Interviewer: What surface does this antibody Fv cover on its target, the large ribosomal subunit protein uL29 from Actinomycetes?

Designer: A mostly helical one, with an exposed pair of phenylalanines beside an arginine, and a second stretch rich in arginines that also carries a tyrosine.

Interviewer: The target sequence is: MMAVATADELRSLSGDELVDKLREAKEELFNLRFQAATGQLSNNRRLRAVRRDIAKIYTVMRERELGITGDPALVAGAADDDATQSERA

The starting heavy and light chains are: VH: QVQLVQSGAEVKKPGASVKVSCKASGYTFTSHLMNWVRQAPRQGLEWMGMINPKIGEARYAQKFKDRVTMTRDTSTSTVYMELSSLRSEDTAVYYCARETLDYGEKSLDYWGQGTLVTVSS VL: DIVMTQTPLSLSVTPGQPASISCRSSESLDDDDGFITLYWYLHKPGQPPQLLIYLASNRYSGVPDRFSGSGSGTDFTLKISRVEAEDVGVYYCMQDNLSQYTFGGGTKVEIK

Co-folded model of the target and the binder:
Amino acid sequence: MMAVATADELRSLSGDELVDKLREAKEELFNLRFQAATGQLSNNRRLRAVRRDIAKIYTVMRERELGITGDPALVAGAADDDATQSERA
Amino acid sequence: QVQLVQSGAEVKKPGASVKVSCKASGYTFTSHLMNWVRQAPRQGLEWMGMINPKIGEARYAQKFKDRVTMTRDTSTSTVYMELSSLRSEDTAVYYCARETLDYGEKSLDYWGQGTLVTVSS
Amino acid sequence: DIVMTQTPLSLSVTPGQPASISCRSSESLDDDDGFITLYWYLHKPGQPPQLLIYLASNRYSGVPDRFSGSGSGTDFTLKISRVEAEDVGVYYCMQDNLSQYTFGGGTKVEIK
């Protein structure tokens, strides 16, 4: 388990890696939300951490859309905006 | 284009049961919790419970736990809410509503069109 | 269980004038990280409820900027800077304490 995903760590990931991280984080949040609702979650610390991770991932994706940072996998070529836009639903 | 389409209006007698369906499209059905909320005439919104469509388990509000059952069919991307032992005060519009995962907590982001259930003698 | 209390029960507003709706919770909705699980919905006649504000102060996609939410702890406010005819309906606050959702009793907004 990554103890905490920092924005800097996320900025080192490709667009495809960010999409995968977002999907994994949402899947974990889905499971934790239901555990919390059924009283199966002993504390909400992990749930809150996953919420923060999702927000950080969206922030990094937003930065790339605005051109503040580049996708490490695409630095030599054109930006790939299509992958980051598909994650906003 | 997330869409939640509910079954049509129902008229029931006291003591009967009603089963309302909610067909989901435009997203991965098993990746979002589905909630049921109702509104009786001249009253506010009331949460009835939620179902985890991945595993088929539900969590019910205390008020309804003895009379409500929520199920799903993953092959048709449909959730169901069944309310038994109907009383006149169960007359209401029943909504399904999807729980969001965006930014962790945008909660009930898409709602079905509602299903009127009328309980009358 | 958390009790959500809204005031006023109804508002009659001249078009173009501001409106303010209060919501109070029986327990604090803050967590240590500033995550506030308070939401505002609008239920227009003949339509399903629609999300306006999430996490106390964030406008949902497509919500006009005349809507703003504020507050923390137990006291929350929804403001409409200039009420328009399309804003008619019943406004609800809702809390998510991770076990259940609880709605306030609603505030009906009408045009005078």

How should I read the comparisons?

Designer: Every structure is predicted, and every effect comes from comparing computed interface scores, so nothing is measured. Each mutant is judged against the baseline, the best design so far. Binder residues are marked heavy or light, and numbering is sequential along each chain.

At the start, the heavy chain covers target Phe30, Phe34 and Tyr58. The light chain's first loop offers aspartates to target Arg48, Arg51 and Arg52, and both chains meet at target Arg33.

Interviewer: What happens with phenylalanine in place of heavy Leu33?

Designer: The mutant is less likely to bind, by the model. This CDR-H1 leucine rests against target Phe30, Arg33 and Phe34. With phenylalanine there is no reliable pose, so I can only infer that the ring is too bulky for the space.

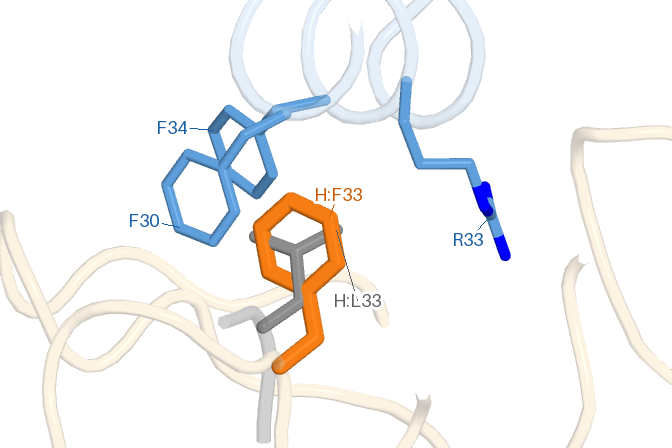
Phenylalanine in place of heavy Leu33, with the old side chain gray, the new one orange, and target Phe30, Arg33 and Phe34 blue. Dashes in these pictures mark polar contacts in a single prediction; only those that persist from model to model count as bonds in the text.

Interviewer: And valine in place of heavy Leu33?

Designer: That is far inferior by the score, and the model cannot place the binder with confidence. Valine is shorter and may fail to reach the target's rings. With both a larger and a smaller side chain losing, hydrophobicity alone seems insufficient.

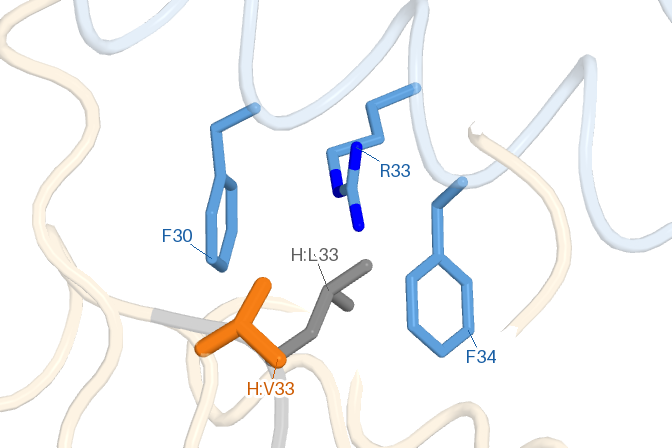
Valine in place of heavy Leu33, beside target Phe30, Arg33 and Phe34.

Interviewer: What about glutamate in place of light Asp31, with glycine in place of light Leu98?

Designer: By the score, the pair is inferior. Light Asp31, in CDR-L1, forms salt bridges with target Arg48 and Arg51. Light Leu98, in CDR-L3, lies against target Arg33, Asn44 and Leu47, and its backbone hydrogen-bonds to that of target Ala37. Glycine removes a packing side chain and glutamate moves a charge outward, but the pose is uncertain and either could be responsible.

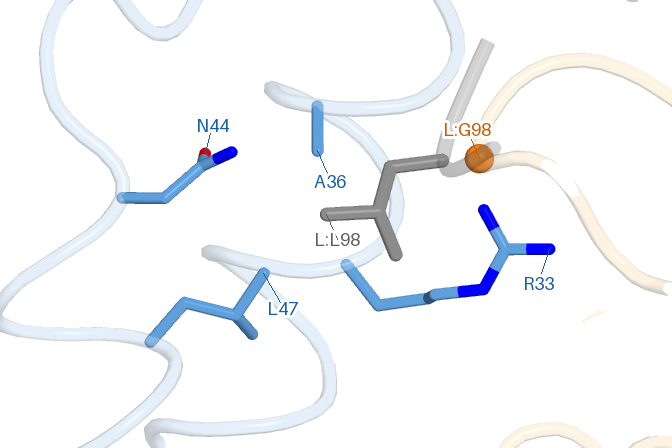
Glycine in place of light Leu98, near target Arg33, Ala36, Asn44 and Leu47.

Interviewer: Take proline in place of heavy Arg59, plus lysine in place of light Asp33.

Designer: The model finds this about as likely to bind, so the baseline stays. Heavy Arg59, in CDR-H2, hydrogen-bonds to the backbone of target Ala37. Proline loses that bond, keeps contact with target Ala37 and Thr38, and adds Phe34. The lysine gives up a salt bridge to target Arg52, while light Ser99 gains a hydrogen bond to the backbone of target Ala36. Gains and losses may cancel.

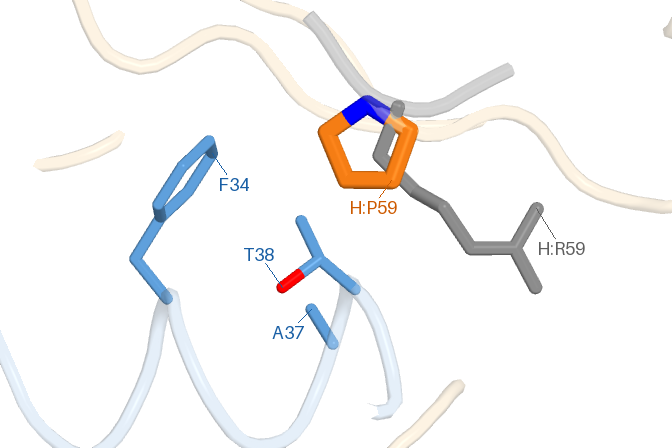
Proline in place of heavy Arg59, with target Phe34, Ala37 and Thr38.

Interviewer: How does phenylalanine in place of light Asp96 fare?

Designer: Binding is less likely, by the model. This CDR-L3 aspartate pairs with target Arg33, as does heavy Glu99. No dependable pose emerges, but a ring cannot form that salt bridge, which suggests the charge matters.

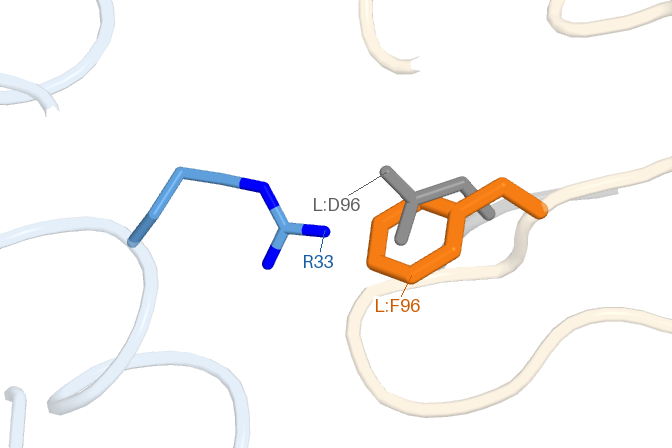
Phenylalanine in place of light Asp96, next to target Arg33.

Interviewer: And arginine in place of light Leu98?

Designer: It is inferior by the score, with no settled placement. The leucine sits by target Arg33 and Leu47, so arginine plausibly brings like charges together while spoiling a nonpolar contact.

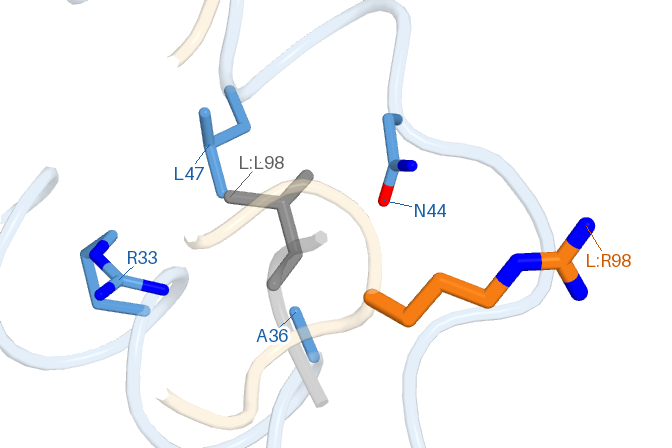
Arginine in place of light Leu98, laid onto the earlier design's pose, with target Arg33, Ala36, Asn44 and Leu47.

Interviewer: What of arginine in place of heavy Ser31, together with aspartate in place of light Tyr101?

Designer: The model rates this mutant less likely to bind. Heavy Ser31 only grazes target Phe30, whereas light Tyr101, in CDR-L3, hydrogen-bonds to target Arg33. Losing that bond is a possible cause, but the pose is unreliable and neither change is tested alone.

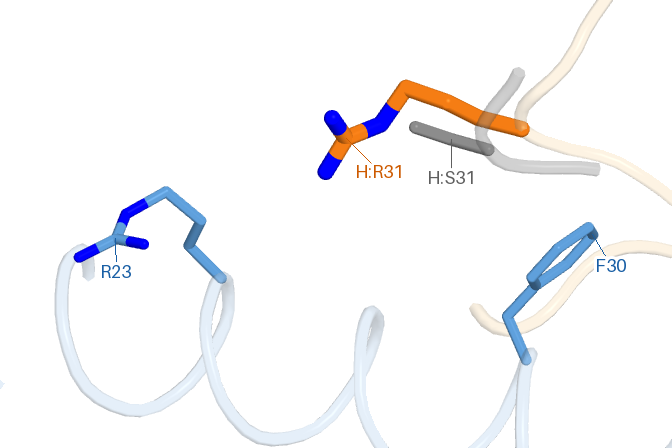
Arginine in place of heavy Ser31, with target Arg23 and Phe30.

Interviewer: Methionine in place of heavy Asn52?

Designer: By the score, it is far inferior. This CDR-H2 asparagine nestles against target Phe30 and Phe34. Methionine often suits aromatic neighbours, yet here the model finds no convincing arrangement. The site may need a compact, neutral side chain.

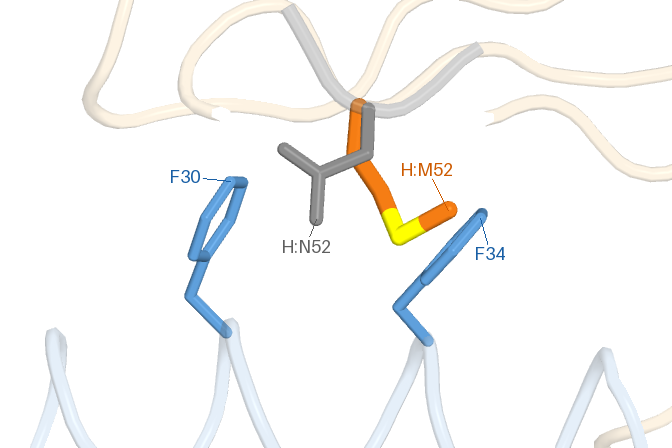
Methionine in place of heavy Asn52, laid onto the earlier design's pose, with target Phe30 and Phe34.

Interviewer: How about valine in place of heavy Met50 and isoleucine in place of heavy Tyr103?

Designer: Together they make binding much less likely, by the model. Heavy Met50, in CDR-H2, contacts target Phe34 and Ala37, and heavy Tyr103, in CDR-H3, leans on target Tyr58. Both replacements are shorter and branch near the backbone, so packing may suffer, though without a trustworthy pose or separate mutants I cannot say where.

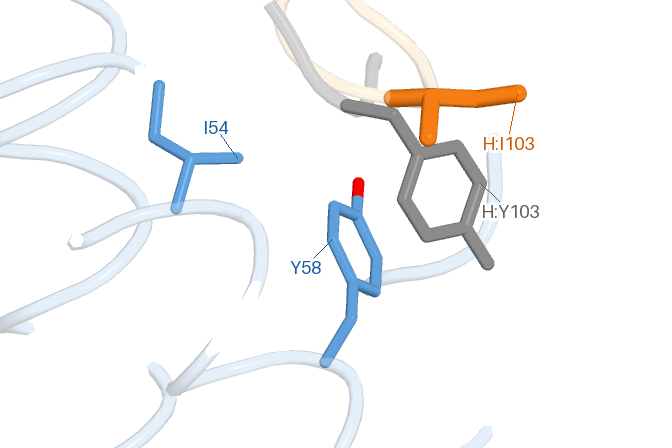
Isoleucine in place of heavy Tyr103, laid onto the earlier design's pose, with target Ile54 and Tyr58.

Interviewer: And aspartate in place of light Thr37?

Designer: This is superior by the score and becomes the baseline. The CDR-L1 threonine hardly reaches target Arg51, whereas aspartate forms a salt bridge with it, the likely source of the gain.

The surroundings shift too. Target Arg48 trades its salt bridge with light Asp31 for one with light Asp33. Heavy Lys106 settles against target Arg33, though close to the like charge of Arg51. Heavy Met50 leaves target Ala37, and heavy Leu101 leaves target Lys26.

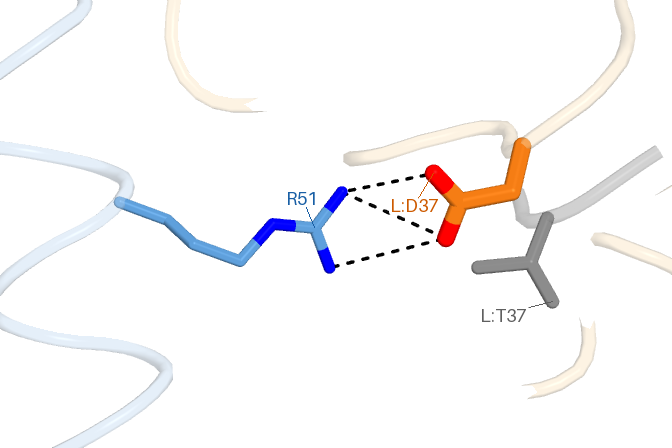
Aspartate in place of light Thr37, beside target Arg51.

Interviewer: On that baseline, what does isoleucine in place of heavy Leu33 do?

Designer: It is much less likely to bind, by the model. Both side chains touch target Phe30 and Phe34, so the direct contacts don't explain it. Nearby, some packing is gained, but heavy Ile55 loses target Phe34 and heavy Arg59 loses its hold on target Ala37. Considering phenylalanine and valine as well, I infer that leucine's particular shape matters.

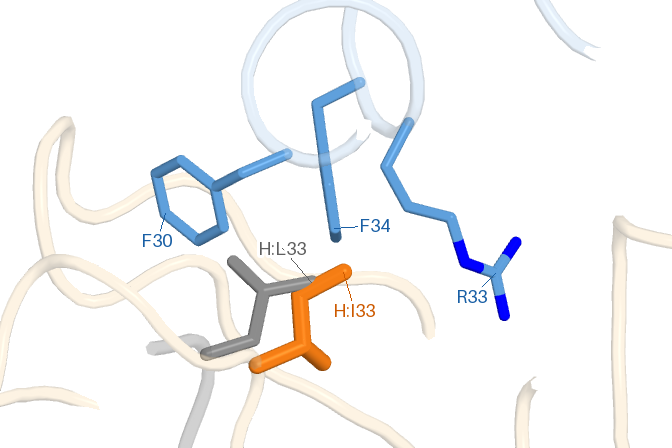
Isoleucine in place of heavy Leu33, with target Phe30, Arg33 and Phe34.

Interviewer: What about glutamate in place of heavy Asn52?

Designer: That mutant is far inferior by the score, and its pose is unresolved. Glutamate would bring a charge beside target Phe30 and Phe34. Since uncharged methionine also loses badly, their extra length may be the shared problem.

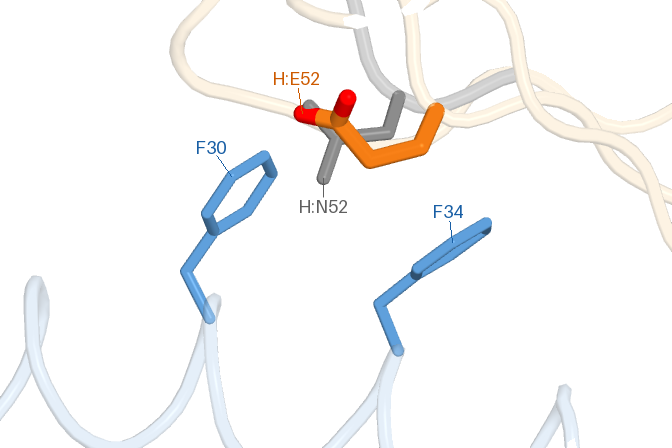
Glutamate in place of heavy Asn52, near target Phe30 and Phe34.

Interviewer: Glycine in place of light Phe35?

Designer: By the model, binding is less likely. This CDR-L1 ring lies against target Arg51 and Arg52, while glycine keeps no consistent contact. Light Asp33 also loses its salt bridge to target Arg48. Arginines pack well against aromatic faces, and contacts gained elsewhere apparently don't compensate.

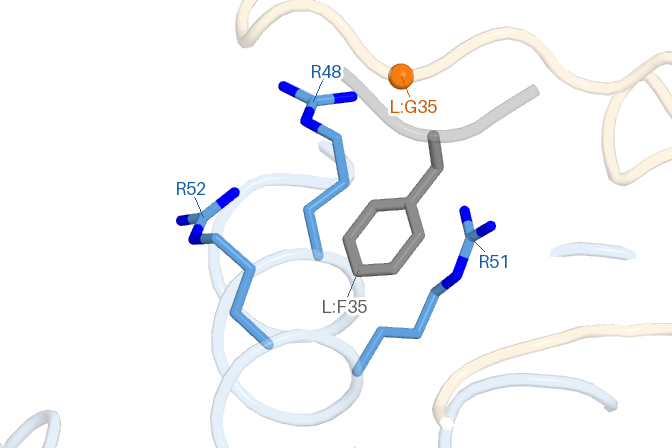
Glycine in place of light Phe35, with target Arg48, Arg51 and Arg52.

Interviewer: And tryptophan in place of light Asp37?

Designer: The score marks it as far inferior, so aspartate stays. Tryptophan cannot keep the salt bridge to target Arg51, and its bulk may crowd the site, although no clear pose confirms that.

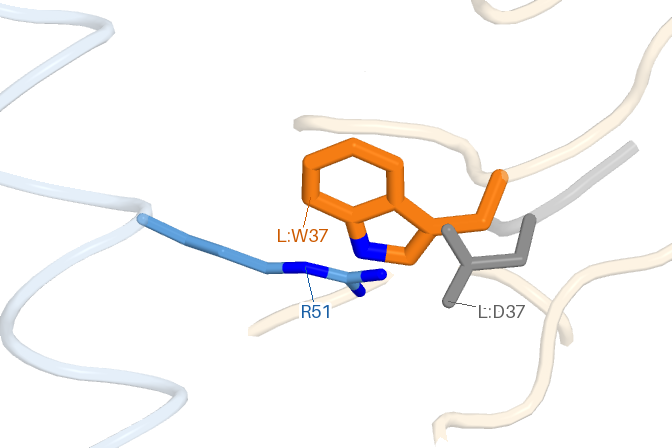
Tryptophan in place of light Asp37, beside target Arg51.

Interviewer: How does lysine in place of light Ser99 fare?

Designer: It is more likely to bind, by the model, and is carried forward. The CDR-L3 serine has no stable contact with the target, and lysine only brushes target Ala36 and Ala37. Such faint contact leaves the gain unexplained.

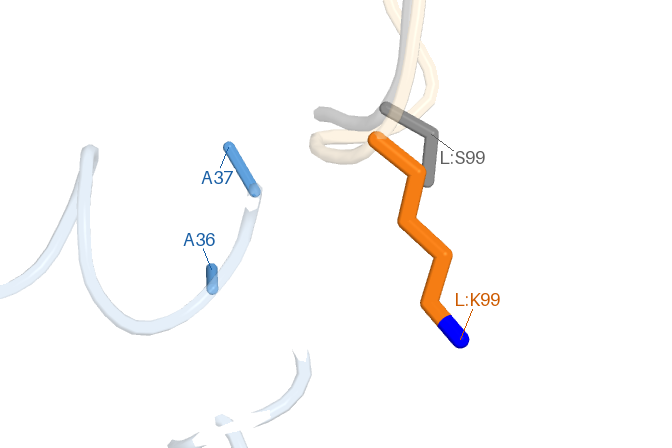
Lysine in place of light Ser99, near target Ala36 and Ala37.

Interviewer: Take methionine in place of heavy His32, with aspartate in place of light Phe35.

Designer: The combination is inferior by the score. In CDR-H1, histidine and methionine alike just skim target Phe30. The aspartate exchanges the ring's packing for salt bridges with target Arg51 and Arg52. That looks attractive, but alongside the glycine result it suggests the ring is worth more here than a charge. The methionine could also contribute.

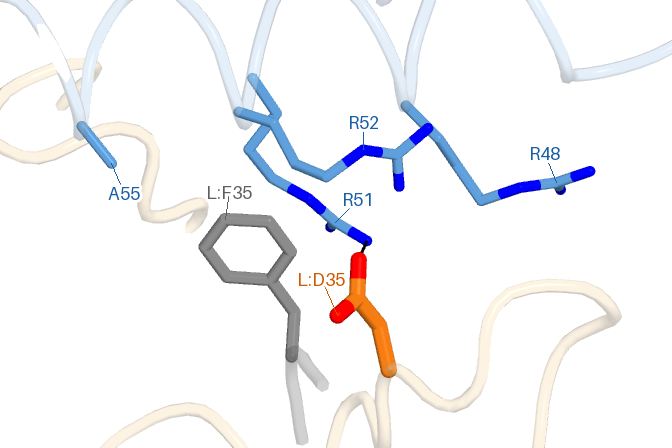
Aspartate in place of light Phe35, with target Arg48, Arg51, Arg52 and Ala55.

Interviewer: What about tyrosine in place of heavy Asp102 and serine in place of heavy Glu105?

Designer: By the score this mutant is superior, and both CDR-H3 changes join the baseline. Tyrosine gives up the aspartate's salt bridge to target Lys26 and hydrogen bond to target Tyr58, but still rests against that ring. Serine, like the glutamate in the preceding baseline, scarcely meets target Arg51. Heavy Met50 gains packing with target Arg33, and heavy Leu101 with target Lys26. Better packing may outweigh the lost polar bonds, but neither change can take the credit alone.

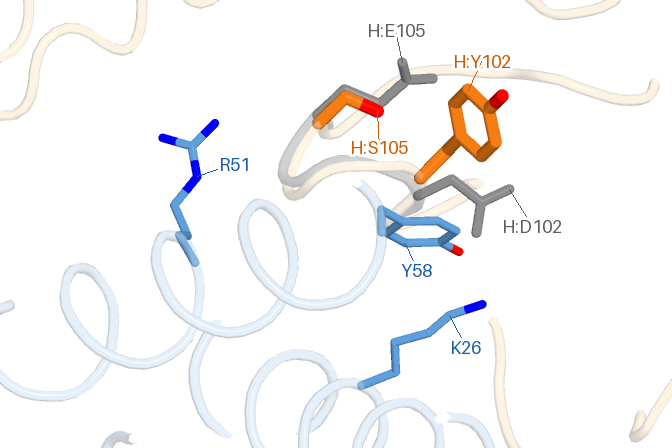
Tyrosine in place of heavy Asp102 and serine in place of heavy Glu105, with target Lys26, Arg51 and Tyr58.

Interviewer: And asparagine in place of heavy Gly104?

Designer: It is far less likely to bind, by the model. This CDR-H3 glycine hydrogen-bonds through its backbone to target Arg51. Asparagine keeps that bond, adds one to the arginine's backbone, and presses against target Arg51 and Ile54. Other contacts appear too, though heavy Met50 loses target Arg33 and heavy Leu101 loses target Lys26. The contacts hardly explain so large a drop; perhaps the loop needs a shape that glycine adopts more easily.

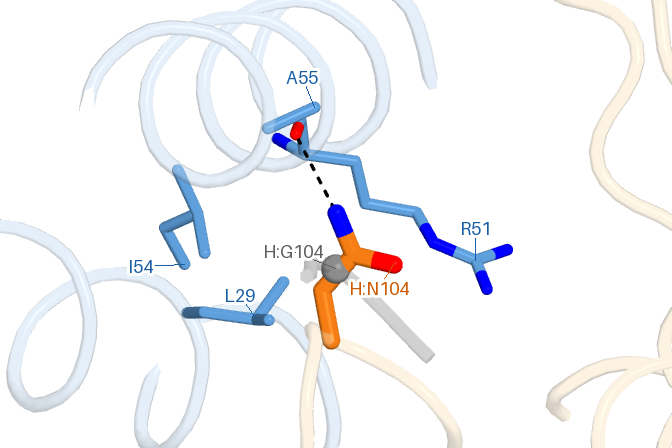
Asparagine in place of heavy Gly104, with target Leu29, Arg51, Ile54 and Ala55.

Interviewer: Which design ranks highest overall?

Designer: The one carrying light Asp37, light Lys99, heavy Tyr102 and heavy Ser105. It is far superior to the start by the score, and its interface is predicted with confidence.

Its sequences are: VH: QVQLVQSGAEVKKPGASVKVSCKASGYTFTSHLMNWVRQAPRQGLEWMGMINPKIGEARYAQKFKDRVTMTRDTSTSTVYMELSSLRSEDTAVYYCARETLYYGSKSLDYWGQGTLVTVSS VL: DIVMTQTPLSLSVTPGQPASISCRSSESLDDDDGFIDLYWYLHKPGQPPQLLIYLASNRYSGVPDRFSGSGSGTDFTLKISRVEAEDVGVYYCMQDNLKQYTFGGGTKVEIK

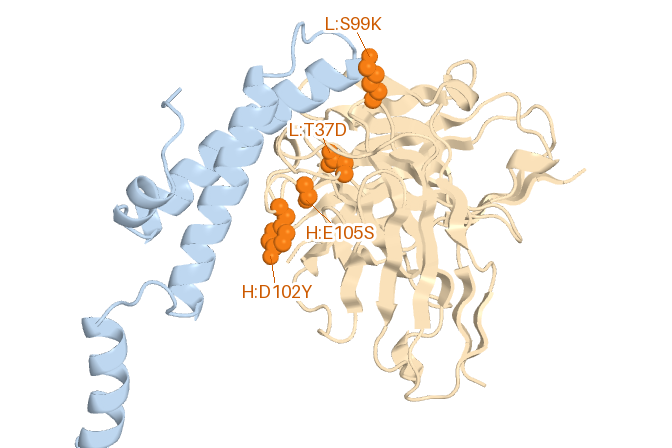
The whole final complex, with the target pale blue, the binder pale orange and the side chains that differ from the start as orange spheres.

Interviewer: So what does this target want from a binder?

Designer: Around target Phe30 and Phe34, the predictions favor a close fit, with leucine at heavy 33 and compact asparagine at heavy 52. At target Arg33, they favor keeping acidic light Asp96, which shares that arginine with heavy Glu99, and nonpolar light Leu98 alongside.

For target Arg48, Arg51 and Arg52, they favor acid and ring together, particularly light Asp37 and Phe35. Light Asp31 and Asp33 add salt bridges, though the latter appears replaceable in a paired change. The best design also sets heavy Tyr102 and Tyr103 against target Tyr58, and lysine is preferred to serine at light 99 for unclear reasons.

The predictions argue against reshaping heavy Leu33, lengthening heavy Asn52, putting asparagine at heavy 104, removing the ring at light 35, placing arginine at light 98, or swapping the acids at light 37 and 96 for aromatics. On this surface, added contacts don't reliably make up for a disturbed fit.